User: A tryptophan on a loop marks this site on the target, a DUF2591 domain-containing protein.

The target sequence: MTEPIKLNKMRTSELTGAALDWAVAKCEGMSRLDERVTSEGVSWAGDFFQPSKHWSEGGPIIERERISTEWSSLWNCWTARDLRNAAFSFTGPTPLIAAMRCFVASRLGEEVEVPDELA

The starting minibinder: SDERLERLEEYFREELSRDLAVLWNEKGVSEEFAEELKNEAFDIMYEVYEEADEDDSVEDISRRALEEMSELVRKILQ

Predicted structure:
């Protein structure tokens, strides 16, 4: 018995935690046979993919996509932007969160559908 | 000097442009409102510049102006 996964629409600028990590995984094409989606995130072979928390996973994306991150005194938080498109500027409480939001927006837009259990 | 002020204006414009892009992506404000915020931010920057010590860096003056601006923005967007 299989039930369709319910998706919930969220603003990319509000993604965090497992929802953000899931969205990043989809942009990376990480849909595999051993994929597991839980309230704690997406895992493959028992390992969680958490680019919004782990530099080892988010850093390569930042480098590849040429995402700039800087502290904003105006917003009192981190910002991230695509160096080739200044209109993509997103905030976050950490550089990784801001950068991953920016990445997701560049690939999926300002709204994304995520599994309801992650929303 | 004129040189420091020109450097400040250039530096501040770059920092402000990044911050204003957040308005379009996350806050949903109109271009007209964003332009008004830009003008207010520059007014604040010039006020901070007038009060700054001769040795204050362009980066420090810009940061202080943006910190003052952030209080105004918080009130407007609440």
């Amino acid at each position: 018995m299989t039930e369709p996964i319910k998706l919930n629409k969220m603003r990319t600028s509000e993604l965090t935690g497992a929802a953000l990590d899931w969205a990043v995984a989809k942009c990376e094409g990480m849909s595999r046979l051993d994929e597991r989606v839980t309230s704690e995130g997406v895992s493959w072979a028992g390992d969680f993919f958490q680019p919004s928390k782990h530099w080892s996973e988010g850093g390569p994306i930042i480098e590849r996509e040429r995402i700039s991150t800087e502290w904003s005194s105006l917003w009192n938080c981190w910002t991230a932007r695509d160096l080739r498109n200044a209109a993509f500027s997103f905030t976050g409480p950490t550089p990784l969160i801001a950068a991953m939001r920016c990445f997701v927006a560049s690939r999926l837009g300002e709204e994304v559908e995520v599994p309801d259990e992650l929303a | 000097s004129d040189e420091r002020l020109e450097r400040l204006e250039e530096y501040f414009r770059e920092e402000l442009s990044r911050d204003l892009a957040v308005l379009w992506n996350e806050k949903g404000v109109s271009e007209e409102f964003a332009e008004e915020l830009k003008n207010e931010a520059f007014d604040i920057m010039y006020e901070v510049y007038e009060e700054a010590d001769e040795d204050d860096s362009v980066e420090d003056i810009s940061r202080r102006a943006l910190e003052e601006m952030s209080e105004l923005v918080r009130k407007i967007l609440q």

How do the two meet?

Model: All structures and effects on binding here are computed predictions, not measurements. That tryptophan, W75, and its neighbour L74 lie against the binder's first and third helices. Binder D19 hydrogen-bonds to target S72, binder R18 forms a salt bridge with target E70, and binder V22, N25 and E26 line the target strand from F88 to T91.

User: Classify the binder substitution E26D: enhancing, neutral or detrimental?

Model: Neutral, as predicted, so the starting design remains the incumbent, the best so far. E26 touches target S13 and hydrogen-bonds to T91. The shorter aspartate trades these contacts for a salt bridge with target R11, which may compensate.

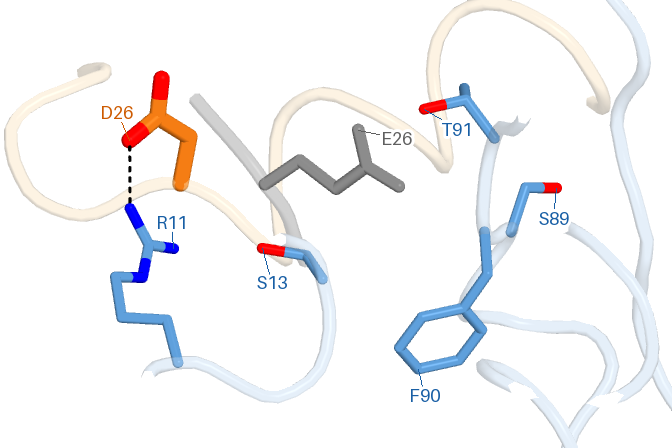
E26D near target R11, S13 and T91, with the old side chain gray, the new one orange and target residues blue. Only one of the repeated predictions is pictured each time, with dashes for its possible hydrogen bonds; only those that persist from model to model count as bonds in the text.

User: E26Y: keep or toss?

Model: Toss; predicted binding worsens. The mutant cannot be placed reliably, so its contacts are unknown. A bulky ring may fit poorly where glutamate bonds to target T91.

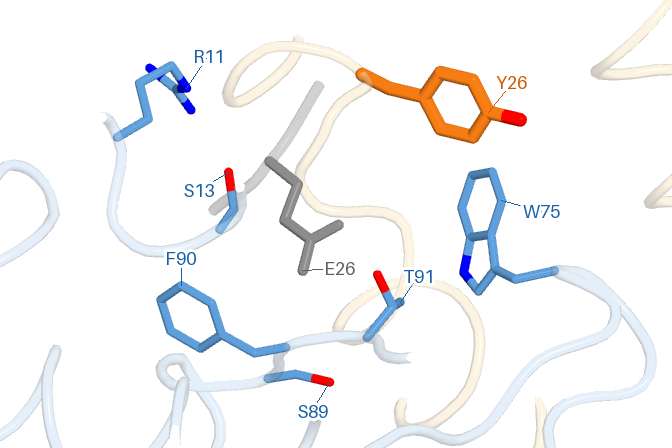
E26Y laid onto the earlier design's pose, near target S13, F90 and T91.

User: How does E26M compare with the incumbent?

Model: It is expected to underperform, and its placement is also uncertain. Methionine offers neither glutamate's hydrogen bonds nor aspartate's salt bridge, suggesting that this position needs a polar tip.

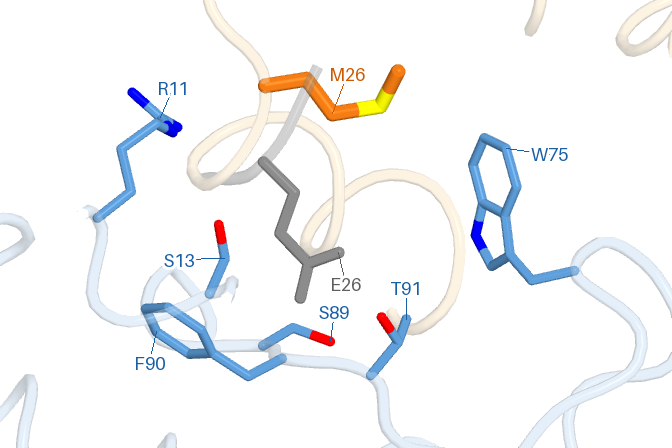
E26M overlaid on the earlier design's pose, beside target R11, S13 and T91.

User: Is the S70G mutant a weaker or stronger partner?

Model: Much stronger in the prediction, and it becomes the incumbent. Serine in the third helix rests against target L74, which glycine only grazes. Binder R74 gains a hydrogen bond to that leucine's backbone, while binder E26 loses its hold on target S13 and T91. Removing the side chain perhaps lets the loop settle better against the helix.

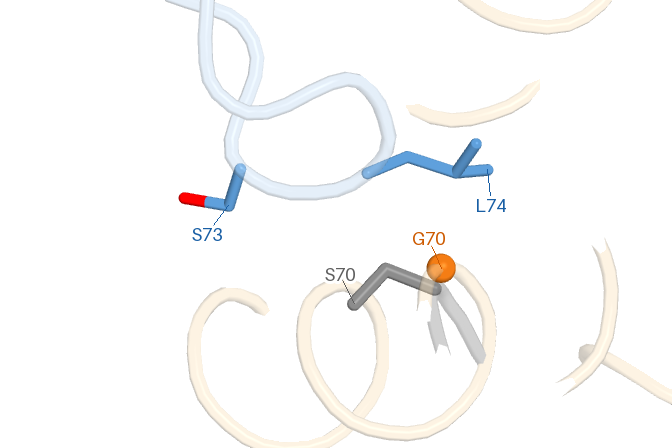
S70G beside target S73 and L74.

User: Is R18Q enhancing, neutral or detrimental?

Model: Detrimental to computed affinity. Glutamine still touches target R81, without arginine's like charge, but the salt bridge to target E70 becomes a hydrogen bond. The charge pair seems worth more than the relief from repulsion.

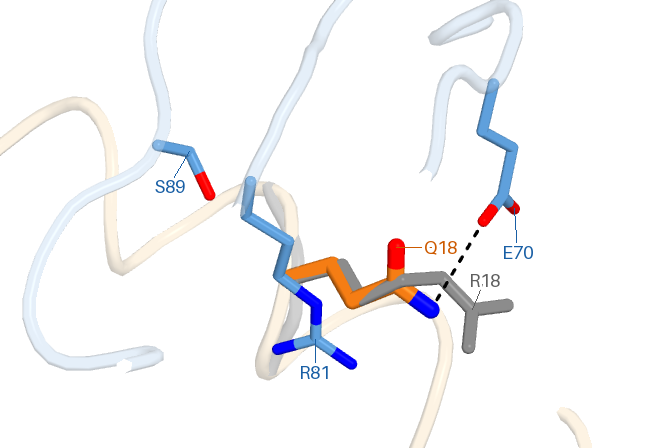
R18Q with target E70, R81 and S89.

User: Keep or toss D19E?

Model: Toss; modelled binding worsens sharply, and no dependable arrangement emerges. D19 bonds to target S72 while nestling against L74 and W75. Glutamate keeps the charge, so its extra length is the likely problem.

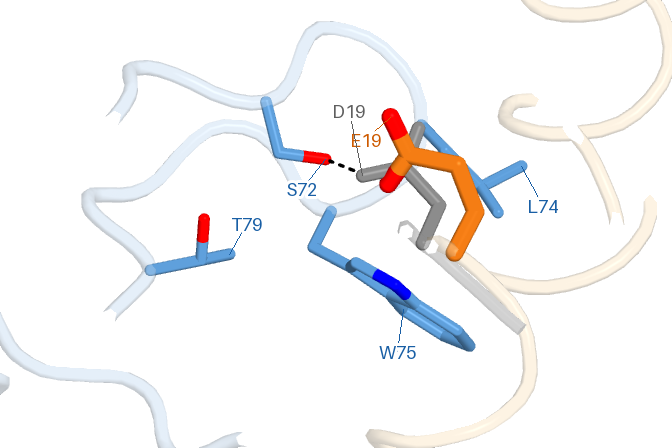
D19E with target S72, L74 and W75.

User: Evaluate R74N against the incumbent.

Model: It is predicted to underperform. Arginine reaches the backbone of target L74, whereas asparagine merely brushes W75 and is presumably too short for that hydrogen bond. Binder E26 regains contact with target S13 and T91, apparently without making up the loss.

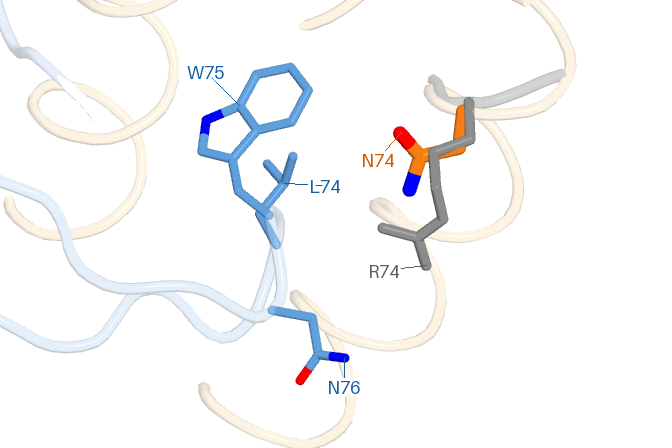
R74N near target L74, W75 and N76.

User: Does D19N make a weaker or stronger partner?

Model: Weaker, the prediction suggests. Asparagine retains the hydrogen bonds to target S72 and W75 but no longer packs against the tryptophan. Binder R18 also loses its packing against target E70 and its backbone bond to S89, although binder N25 and E26 gain contacts. Aspartate's charge may help seat this part of the helix.

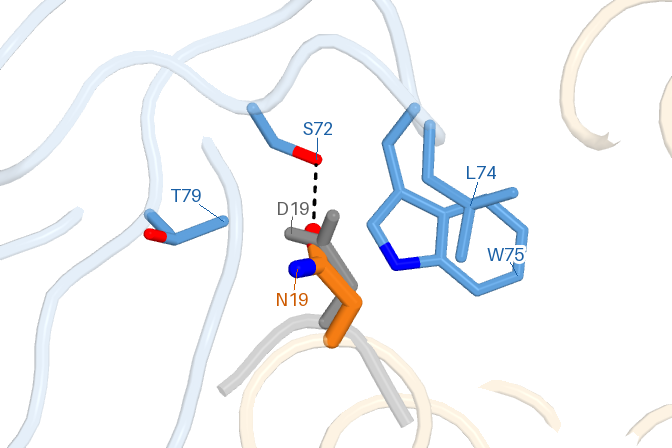
D19N beside target S72, L74 and W75.

User: Classify D19N, A21L, L23F and R63V together.

Model: Detrimental, by prediction. N19 again loses packing against target W75, and L21 touches target A87 where alanine touches F88. F23 meets target W75 as leucine does, and position 63 still only skims target S73. D19N is unfavourable alone and could account for the decline, but the other substitutions' effects cannot be separated.

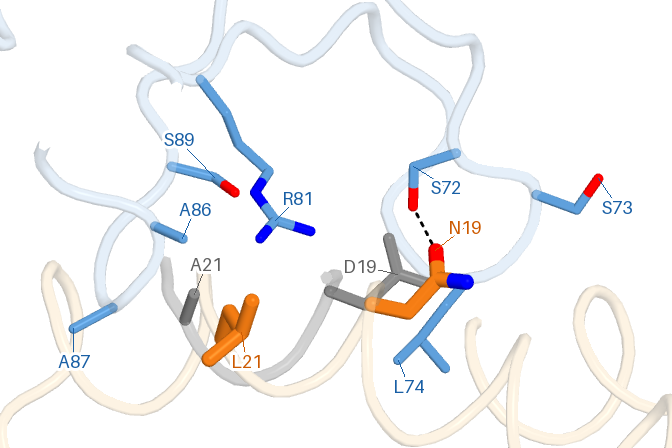
D19N and A21L with target S72, L74, A87 and S89.

User: L66F with R74K: keep or toss?

Model: Toss; predicted binding falls steeply, with no trustworthy placement. In the incumbent, L66 lies against target S73 and L74, and binder R74 bonds to the same loop. Phenylalanine might crowd the loop, or lysine might miss the bond; either or both could be responsible.

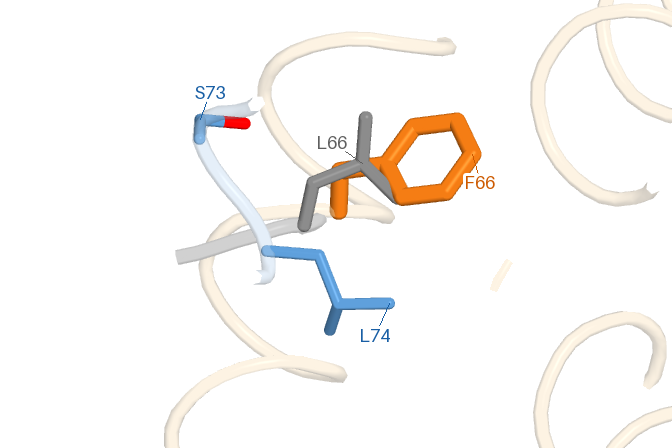
L66F beside target S73 and L74.

User: How does a mutant with W24P, E26Q, K27H and S62N compare?

Model: It is expected to outperform the incumbent, and all four substitutions carry forward. E26 at this stage only grazes target R11, whereas Q26 meets target S13, F90 and T91, hydrogen-bonding to the threonine's side chain and backbone. P24 gives up tryptophan's contact with target F88, which binder N25 now touches. H27 adds a faint contact with target W75, and position 62 still has no lasting partner. Glutamine's bonds are a plausible reason, but no mutant isolates them.

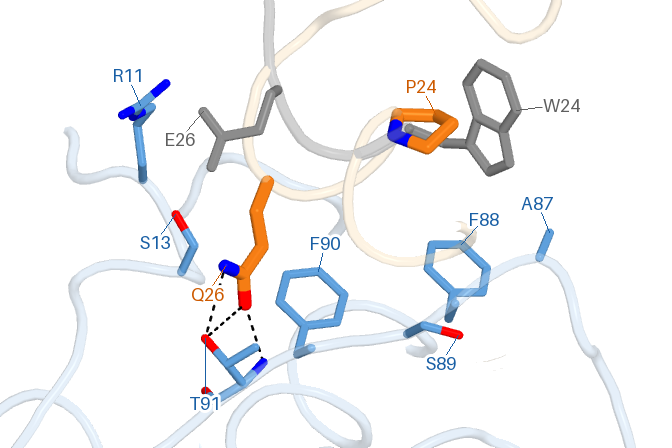
E26Q and W24P with target S13, F88, F90 and T91.

User: Is the partner weaker or stronger with R18D, D19P, A21M and R74P?

Model: Far weaker, as modelled, with no reliable structure to inspect. Aspartate would face target E70 with a like charge, while the prolines remove side chains that bond to target S72 and L74 and may distort their helices. The replaced A21 hardly touches the target. No single substitution can be blamed.

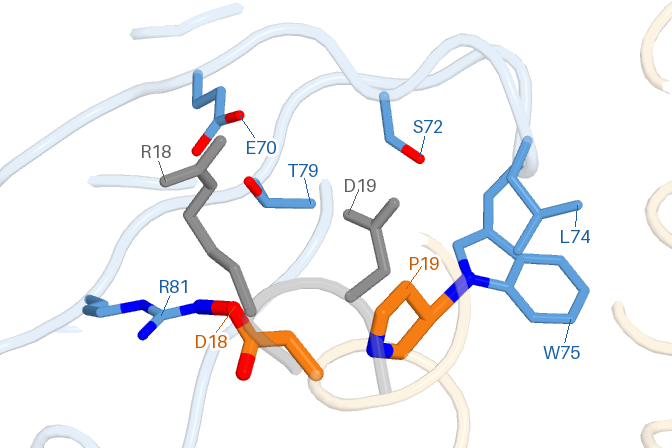
D19P and R18D near target E70, S72, W75 and R81.

User: N25S plus A41G: enhancing, neutral or detrimental?

Model: Enhancing, in the prediction, making this the incumbent. Serine keeps asparagine's contact with target F88 and its hydrogen bond to the S89 backbone, but drops those with A87 and F90. Position 41, in the binder's second helix, has no stable target contact before or after. The contacts do not explain the gain.

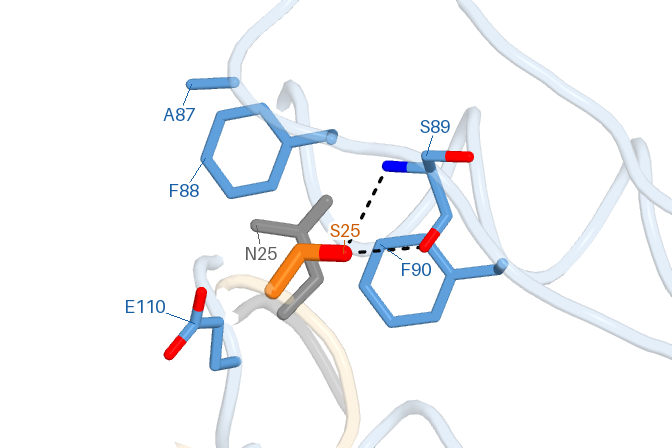
N25S with target A87, F88, S89 and F90.

User: M69T: keep or toss?

Model: Either; computed binding is about the same, so M69 stays. Both side chains rest against target L74, and a smaller one appears sufficient. Added contacts from binder D19, L20 and V22 bring no clear benefit.

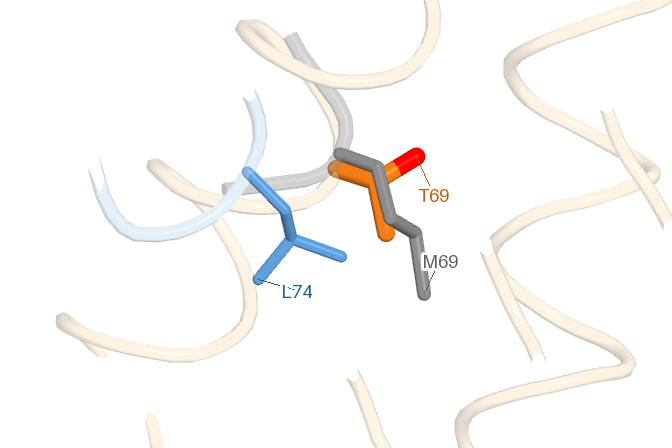
M69T beside target L74.

User: Evaluate A21K against the incumbent.

Model: It is predicted to match it, and A21 stays. Lysine, like alanine, only skims target S89, so its charge probably finds no partner.

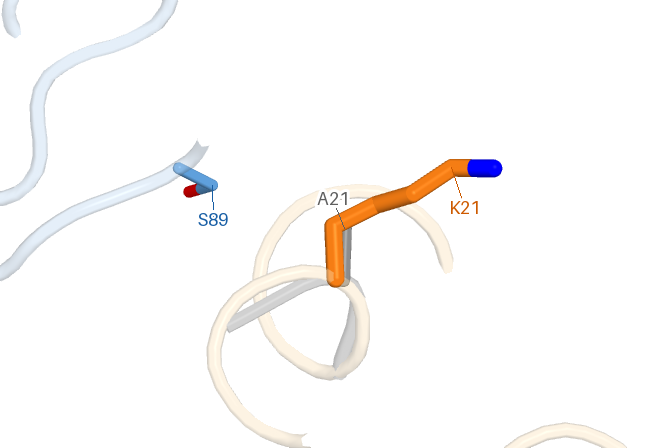
A21K beside target S89.

User: Is the H27T mutant a weaker or stronger partner?

Model: Weaker, it appears from the prediction. Histidine's light touch on target W75 disappears, as does the packing of binder L77 against that ring. The tryptophan may be less well enclosed.

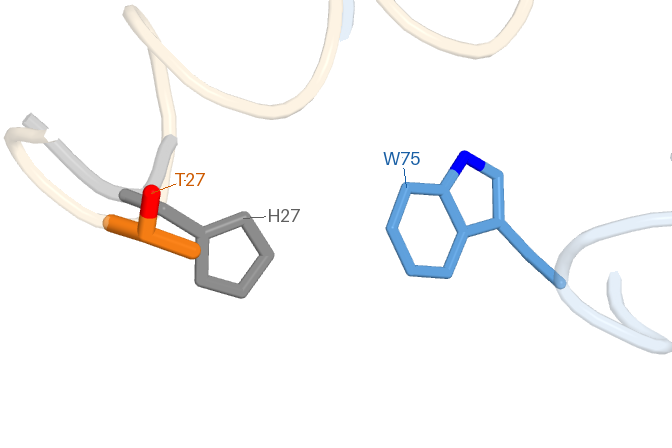
H27T near target W75.

User: Which design is best overall?

Model: The one carrying W24P, N25S, E26Q, K27H, A41G, S62N and S70G. Its interface is confidently modelled, and it is predicted to bind far better than the start.

Its sequence: SDERLERLEEYFREELSRDLAVLPSQHGVSEEFAEELKNEGFDIMYEVYEEADEDDSVEDINRRALEEMGELVRKILQ

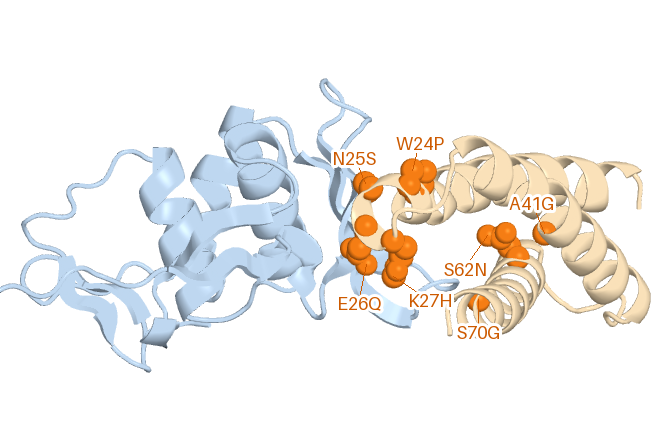
The whole final complex, with the target pale blue, the binder pale orange and side chains that differ from the start as orange spheres.

User: What does this target want from a binder?

Model: The predictions favour a largely nonpolar cradle for its loop: binder V22, L23, V73 and L77 around target W75, and binder L66 and M69 against target L74. Nearby in the binder, they prefer glycine to serine at 70 and histidine to threonine at 27.

They also favour specific polar groups on the binder: arginine at 18 for target E70, a short acid at 19 for target S72, and a long arginine at 74 for the loop's backbone. Binder S25 and Q26 supply hydrogen bonds along the target strand, though each is favoured only as part of a combination.

Lysine at binder position 21 and threonine at 69 are tolerated. The predictions argue against lengthening or neutralising D19, replacing either interface arginine with an amide, and putting tyrosine or methionine at 26.